Side-chain changes in a minibinder against a bacterial DUF664 protein

The target was a bacterial DUF664 domain-containing protein.

Target sequence: MALEGSMERLEIIEALEQFPKILEAEVAGLTDAMLRYRPAEGEWSINEVTGHLRDVAENWYKRFYMVWSQTDPLFVSFDGEALARERAYQDARPEVFLAEMKEHTIKTVELLAHAVDWTRLGMQPGVGRRTLKQFAASLVAHEQEHLSQIRTLKSAQETGIPA

Starting binder sequence: MKSFLEELLEFIAEKSKVSQFAVIAEFLAEYHKKGDNLTDEEKEIKIELEKILKKHFPKLTEELYKSLDKYGFDDDGFDPREYVKRMRRR

Here is the predicted structure of the unmutated complex.
Amino acid sequence: MALEGSMERLEIIEALEQFPKILEAEVAGLTDAMLRYRPAEGEWSINEVTGHLRDVAENWYKRFYMVWSQTDPLFVSFDGEALARERAYQDARPEVFLAEMKEHTIKTVELLAHAVDWTRLGMQPGVGRRTLKQFAASLVAHEQEHLSQIRTLKSAQETGIPA
Amino acid sequence: MKSFLEELLEFIAEKSKVSQFAVIAEFLAEYHKKGDNLTDEEKEIKIELEKILKKHFPKLTEELYKSLDKYGFDDDGFDPREYVKRMRRR
């Protein structure tokens, strides 16, 4: 469900730009055990959510570039669960994901800051036809949902959290 | 009391380089749409914002005006002045 119904373009750009720093702070100082904890079979750890967010940032930069450069492009399908398994995010350090996410995010916010016409359309399979503004706001909402997920995972492991 | 221009410049100075460009671009796009219908205050703001773009974002300034001239600007009712006032009130 989209959370972006009333977000202004400048709010969207700022939220996207700030998110990697917020995420970095959120996962800073967590032990390997905390980062790797899966609350149930088939559910992601903080490492997997963070790696997923890196993949999302890469994929959405490509999609925004398509919307900016093409007329009503059809997006390629994105399977985040398959990528998280393929890339073994559970076994990696989040610093790498965060650095890559920052790189893709910089390109995205630069592209969005130059996009004069946020009414340009793209087609996302399974979602439908949306404007650049709607897609960008949806990305903000998606990032916030995963941030909330990470905070819930941290709360579940509250004992032993550093001050 | 601070003028709106002073508040706007302070607001811009607090932002990252990308966000500075994005904020300035919104104002200049709005003023481009208004054409000759700018108030004296808006003309002064336009002059000061163009100085910032020319000094810090010269290539992007050229691209912005080419885009505005070529494509026009579709606007969803966004008012950058009210946006800055709202954000400064928070």

All structures and effects described here were computed, and none has been confirmed by experiment.

The first variant changed the binder from E to D at position 26, E to K at 63 and M to F at 87, for a predicted gain. The shorter D26, in helix 2, kept the salt bridge to the target's R9 and now also packed against it. K63, in helix 4, lay against the target's H114, which the glutamate had only grazed, while F87 found no stable partner. No single mutation could be credited, and all three entered the running best.

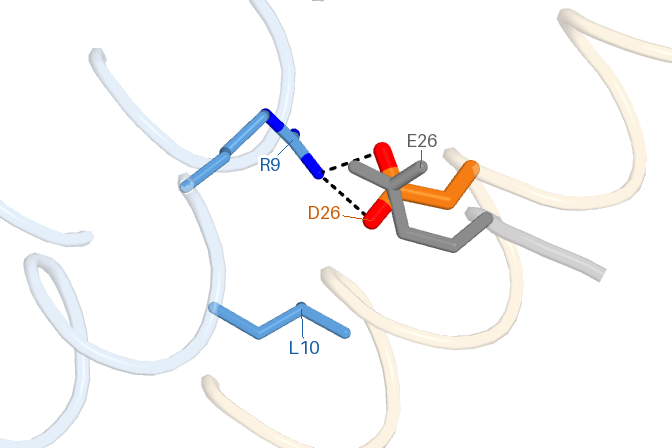
E to D at position 26 beside target R9 and L10, with the old side chain gray, the new one orange and target residues blue. Throughout, dashed lines are the polar contacts of just the one model drawn; some don't hold up in repeat predictions, and the text doesn't count them.

Changing V to K at position 18 and D to V at 26 brought a large predicted loss, and the pair was dropped. No reliable complex emerged. V18 had rested against the target's E17, V109 and E110, so either the loss of this compact hydrophobic group or the removal of D26's salt bridge could have been responsible.

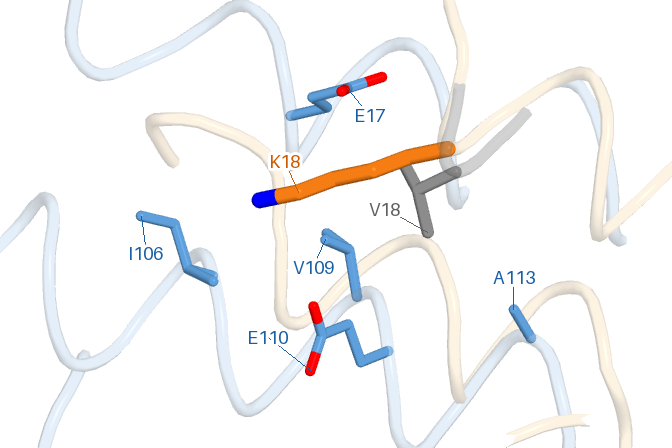
V to K at position 18, overlaid on the earlier pose, with target E17, V109 and E110.

With F to K at position 21 alone, predicted binding was sharply reduced, and the binder could not be placed with confidence. The phenylalanine, in helix 2, had covered the target's A113 and H114. A flexible, charged lysine was presumably a poor substitute for a flat ring on that surface, and F21 stayed.

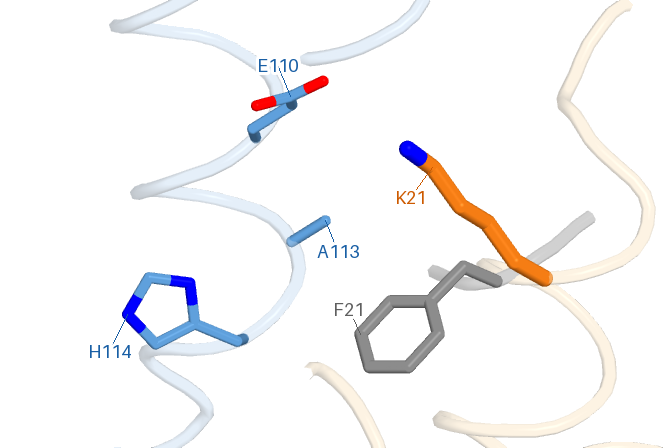
F to K at position 21, overlaid on the earlier pose, with target E110, A113 and H114.

The next variant, S to N at position 16, A to V at 25 and F to V at 78, came out far behind in the prediction and was discarded. In the running best, loop residues S16 and F78 had hydrogen-bonded to the target's E17 and packed on its E8, respectively, while A25 lay close to the target. Without a dependable pose, the three effects could not be separated.

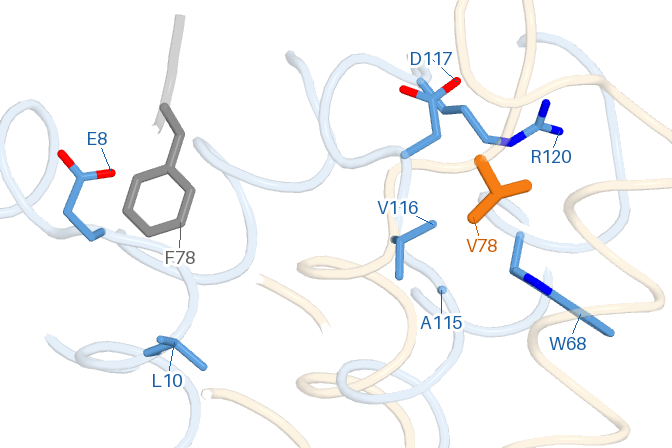
F to V at position 78, overlaid on the earlier pose, with target residues including E8, L10 and W68.

Y to H at position 71 improved predicted binding and was carried forward. The tyrosine, in helix 4, had only brushed the target's W68 and R120. Histidine packed against both and hydrogen-bonded to the W68 backbone, while the binder's S67 gained a hydrogen bond to target H114. The smaller ring probably placed its polar groups at a more suitable distance.

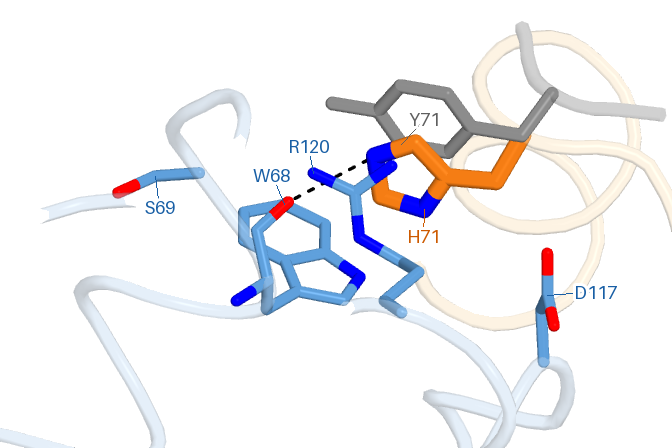
Y to H at position 71, with target W68, S69, D117 and R120.

A to N at position 25 with E to Y at 30 gave a predicted loss, and the running best stood. N25 hydrogen-bonded to the backbone of target A113, whereas position 30 had no lasting contact with either side chain. The binder's F87 gained contacts, but its A29, L60 and S67 lost theirs with the target's V116, E110 and W68, respectively. The new hydrogen bond apparently did not make up for these losses.

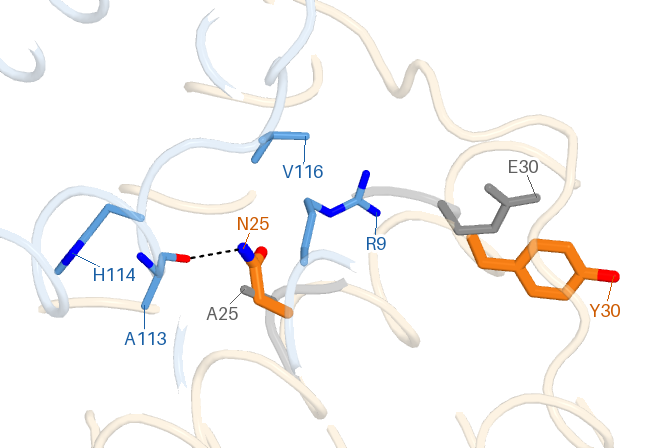
A to N at position 25 and E to Y at 30, with target R9, A113, H114 and V116.

F to K at position 21, this time with S to Q at 67, fell far behind in the prediction and was rejected. Again there was no trustworthy pose. S67 had hydrogen-bonded to the target's W68 and H114, but since K21 alone had been enough to unsettle the complex, the variant said little about glutamine.

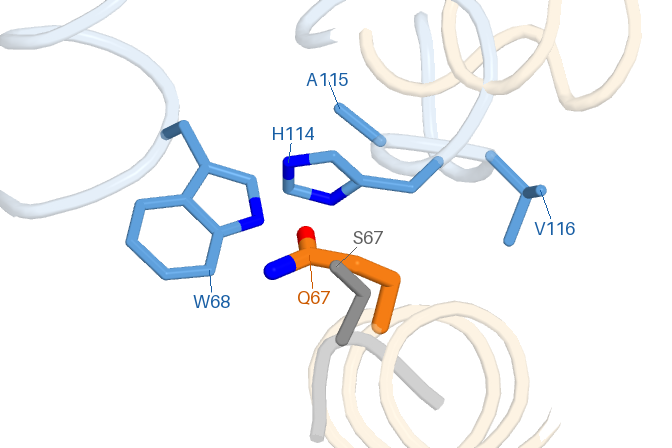
S to Q at position 67, overlaid on the earlier pose, with target W68, H114, A115 and V116.

H to L at position 56 was expected to reduce affinity and was not kept. Neither side chain, in helix 3, made steady contact with the target. Yet the binder's L60 left target E110 and its S67 lost two hydrogen bonds, although R86 and F87 gained contacts with target E11. The effect seemed indirect, perhaps arising from a shift of neighboring helix 4.

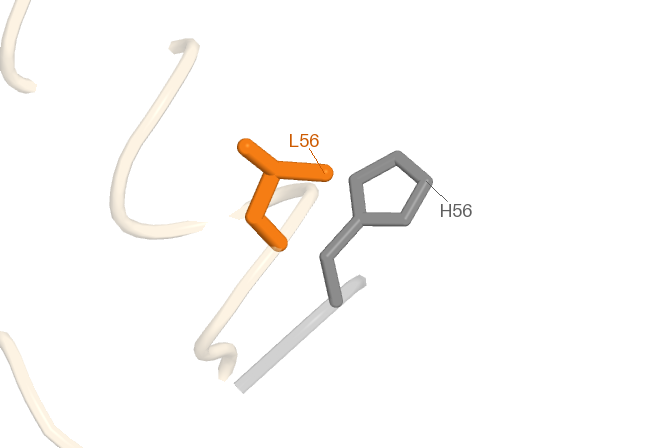
H to L at position 56, with no target residue near enough to be drawn.

E to Y at position 30 with F to K at 73 came out ahead in the prediction and became the running best. Y30 made no steady target contact, and K73, in a loop, only skimmed the target's V116, on which phenylalanine had packed. Elsewhere, the binder's F87 settled on target E8 and L10, its F78 left E8, and its D74 came near the like-charged target D117. These mixed changes did not clearly explain the result.

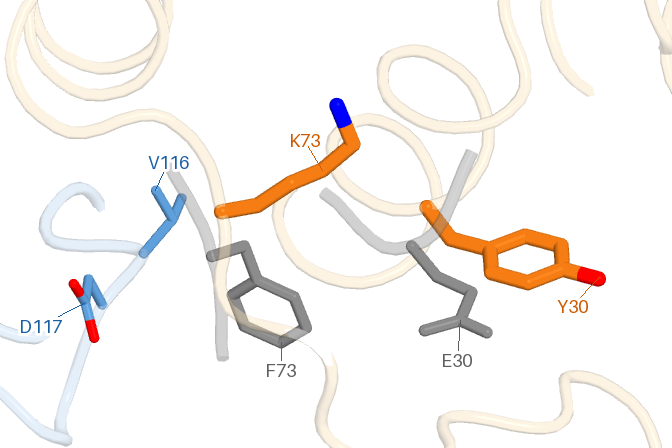
F to K at position 73 and E to Y at 30, with target V116 and D117.

Predicted binding was reduced by A to N at position 25, K to S at 54 and L to T at 64, so these were set aside. N25 again bonded to the target's A113 backbone and also packed on V116. Position 54 stayed out of the interface, and T64 merely grazed target H114. Meanwhile, the binder's L60, S67 and H71 each lost a contact. Both variants with N25 had now weakened the contacts of helix 4, suggesting crowding at position 25, though neither isolated it.

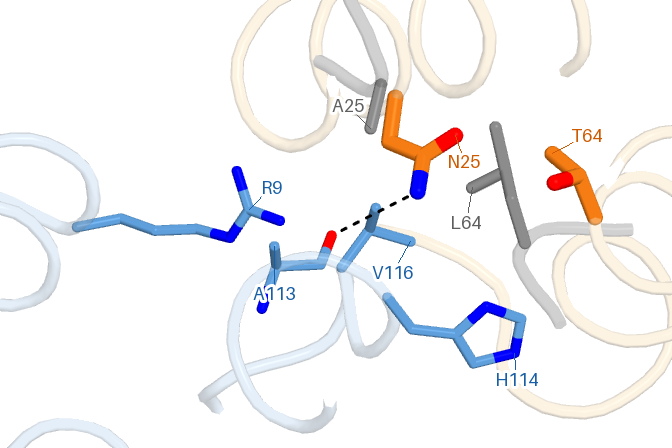
A to N at position 25 and L to T at 64, with target R9, A113, H114 and V116.

S to A at position 19 yielded a predicted gain and was retained. The serine had hydrogen-bonded to target E17 in the starting design, but by now lay only loosely against L10, I13, E14 and E17. Alanine made light contact with L10 and E14 and added nothing new. Its preference for helices, or the removal of a hydroxyl lacking a good partner, may have helped helix 2.

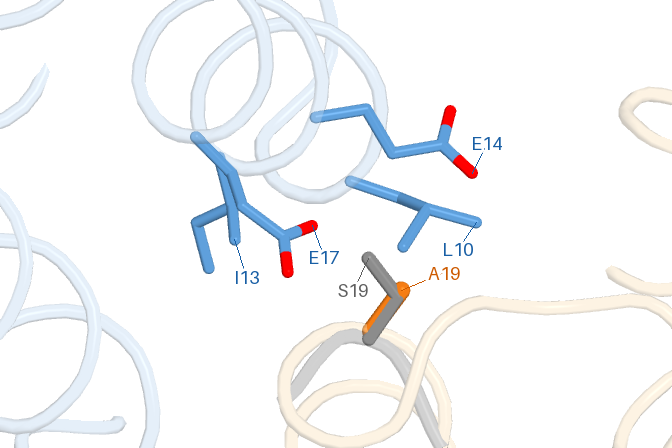
S to A at position 19, with target L10, I13, E14 and E17.

H to E at position 71 was expected to reduce affinity greatly, and histidine remained. H71 had packed against the target's W68 and R120 and hydrogen-bonded to both. Glutamate lost all of this and only grazed V116, forming no salt bridge with R120. Together with the earlier tyrosine, this suggested that the site depended on histidine's particular size and bonding geometry.

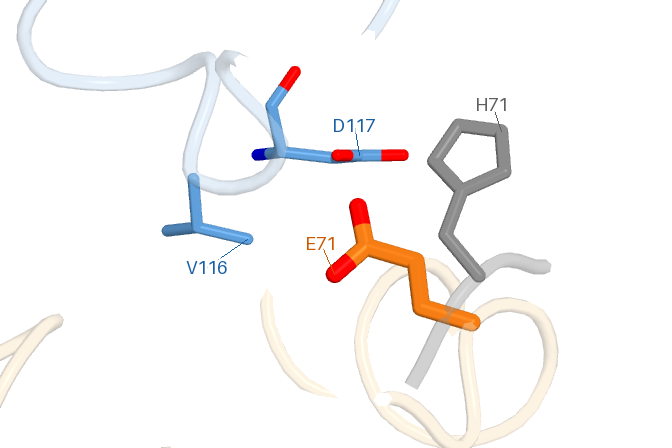
H to E at position 71, with the old binder overlaid on the new pose, near target V116 and D117.

A large predicted loss followed A to M at position 25, A to I at 29 and S to H at 67, and none was adopted. M25 reached the target's V116, but I29 lost alanine's contact with it. H67 traded serine's hydrogen bonds to target W68 and H114 for packing on V116 and D117. The binder's V18 and A22 also lost contacts, as though the added bulk had displaced helix 2.

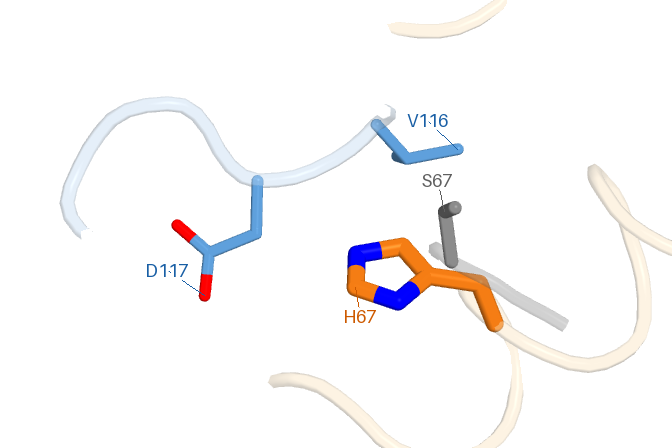
S to H at position 67, with the old binder overlaid on the new pose, near target V116 and D117.

F to I at position 21 with V to L at 23 left the variant far behind in the prediction, and it went no further. No credible pose was found. Both mutations preserved hydrophobic character, so shape probably mattered, either where F21 had covered the target's A113 and H114 or where V23 had met its L10.

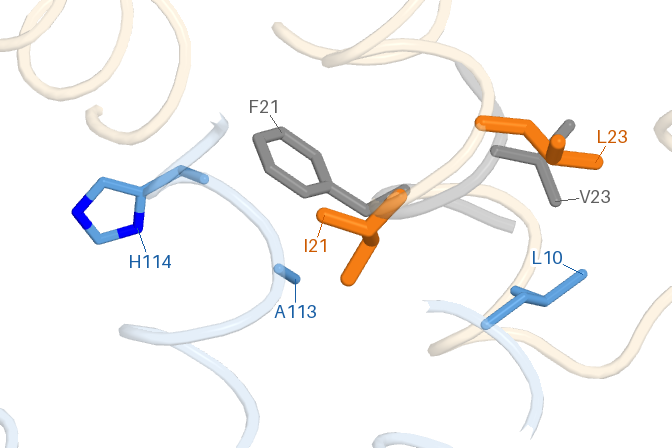
F to I at position 21 and V to L at 23, with target L10, A113 and H114.

Predicted binding was essentially unchanged by F to Y at position 21, S to Q at 67 and F to M at 87, and the running best was kept. Y21 preserved the packing on target A113 and H114, consistent with a preference for an aromatic ring. Q67 hydrogen-bonded to the target backbone at H114 and V116, and M87, like phenylalanine, packed on target E8, L10 and E11. Gains and losses elsewhere may have offset one another.

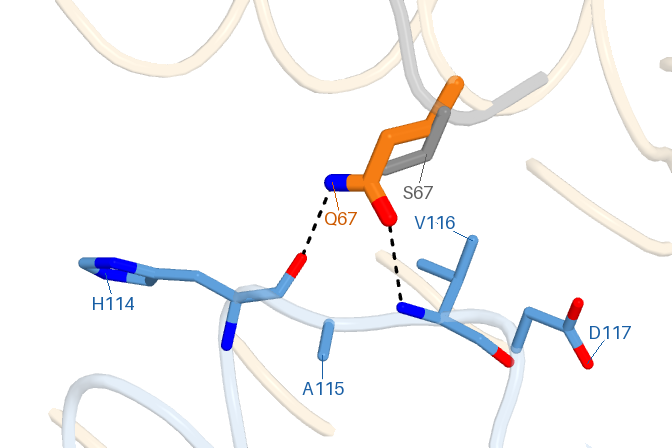
S to Q at position 67, with the old binder overlaid on the new pose, near target H114, A115, V116 and D117.

V to I at position 23 with D to V at 74 was expected to enhance affinity, and both were kept. I23 continued to pack on the target's L10, retaining valine's branching near the backbone. D74 had touched target T119 while sitting close to the negative D117, whereas neutral V74 packed against D117. Relief of this repulsion was a plausible cause, although I23 may have contributed.

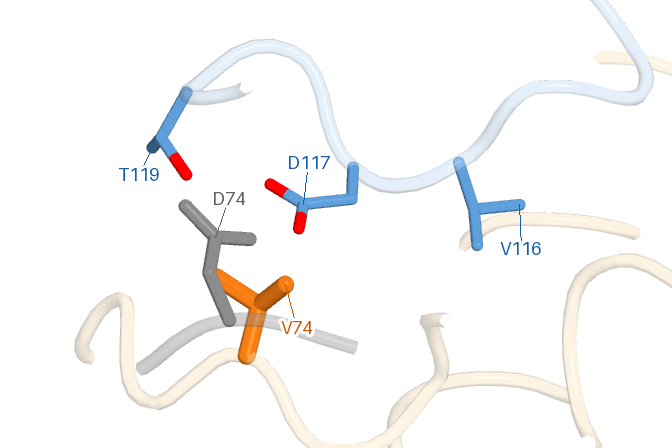
D to V at position 74, with target V116, D117 and T119.

This last variant was the best overall, with a confidently modelled interface and a large predicted gain over the start. It carried A19, I23, D26, Y30, K63, H71, K73, V74 and F87.

Final binder sequence: MKSFLEELLEFIAEKSKVAQFAIIADFLAYYHKKGDNLTDEEKEIKIELEKILKKHFPKLTEKLYKSLDKHGKVDDGFDPREYVKRFRRR

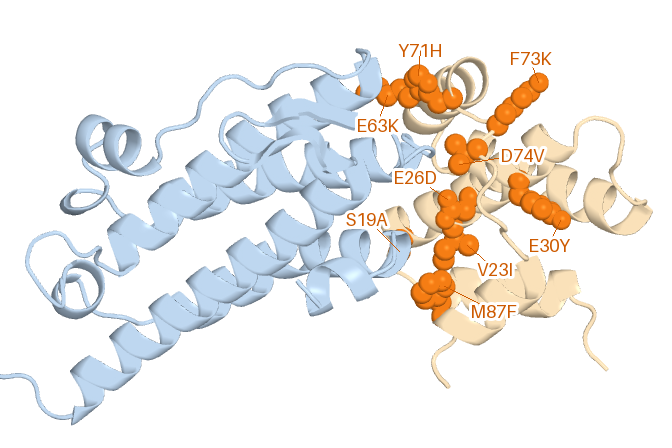
The final complex, with the target pale blue, the binder pale orange and side chains that differ from the start as orange spheres.

The predictions favored a binder whose helix 2 presented an aromatic ring at position 21 to the target's A113 and H114, compact hydrophobic groups at 18 and 23 to V109 and L10, and an acid at 26 to R9. Alanine was preferred to serine at 19. On helix 4, they favored histidine at 71 against the target's W68 and R120, and a hydrogen-bonding serine, or possibly glutamine, at 67 beside H114. At the margins, the binder's K15, S16 and R86 paired with the target's E14, E17 and E8, and phenylalanine or methionine at 87 covered L10.

The clearest changes to avoid were lysine at 21, glutamate at 71 and, despite its distance from the target, leucine at 56. On the weaker evidence of combined mutations, the predictions also favored keeping positions 25 and 29 small and avoiding a negative charge at 74, next to the target's D117.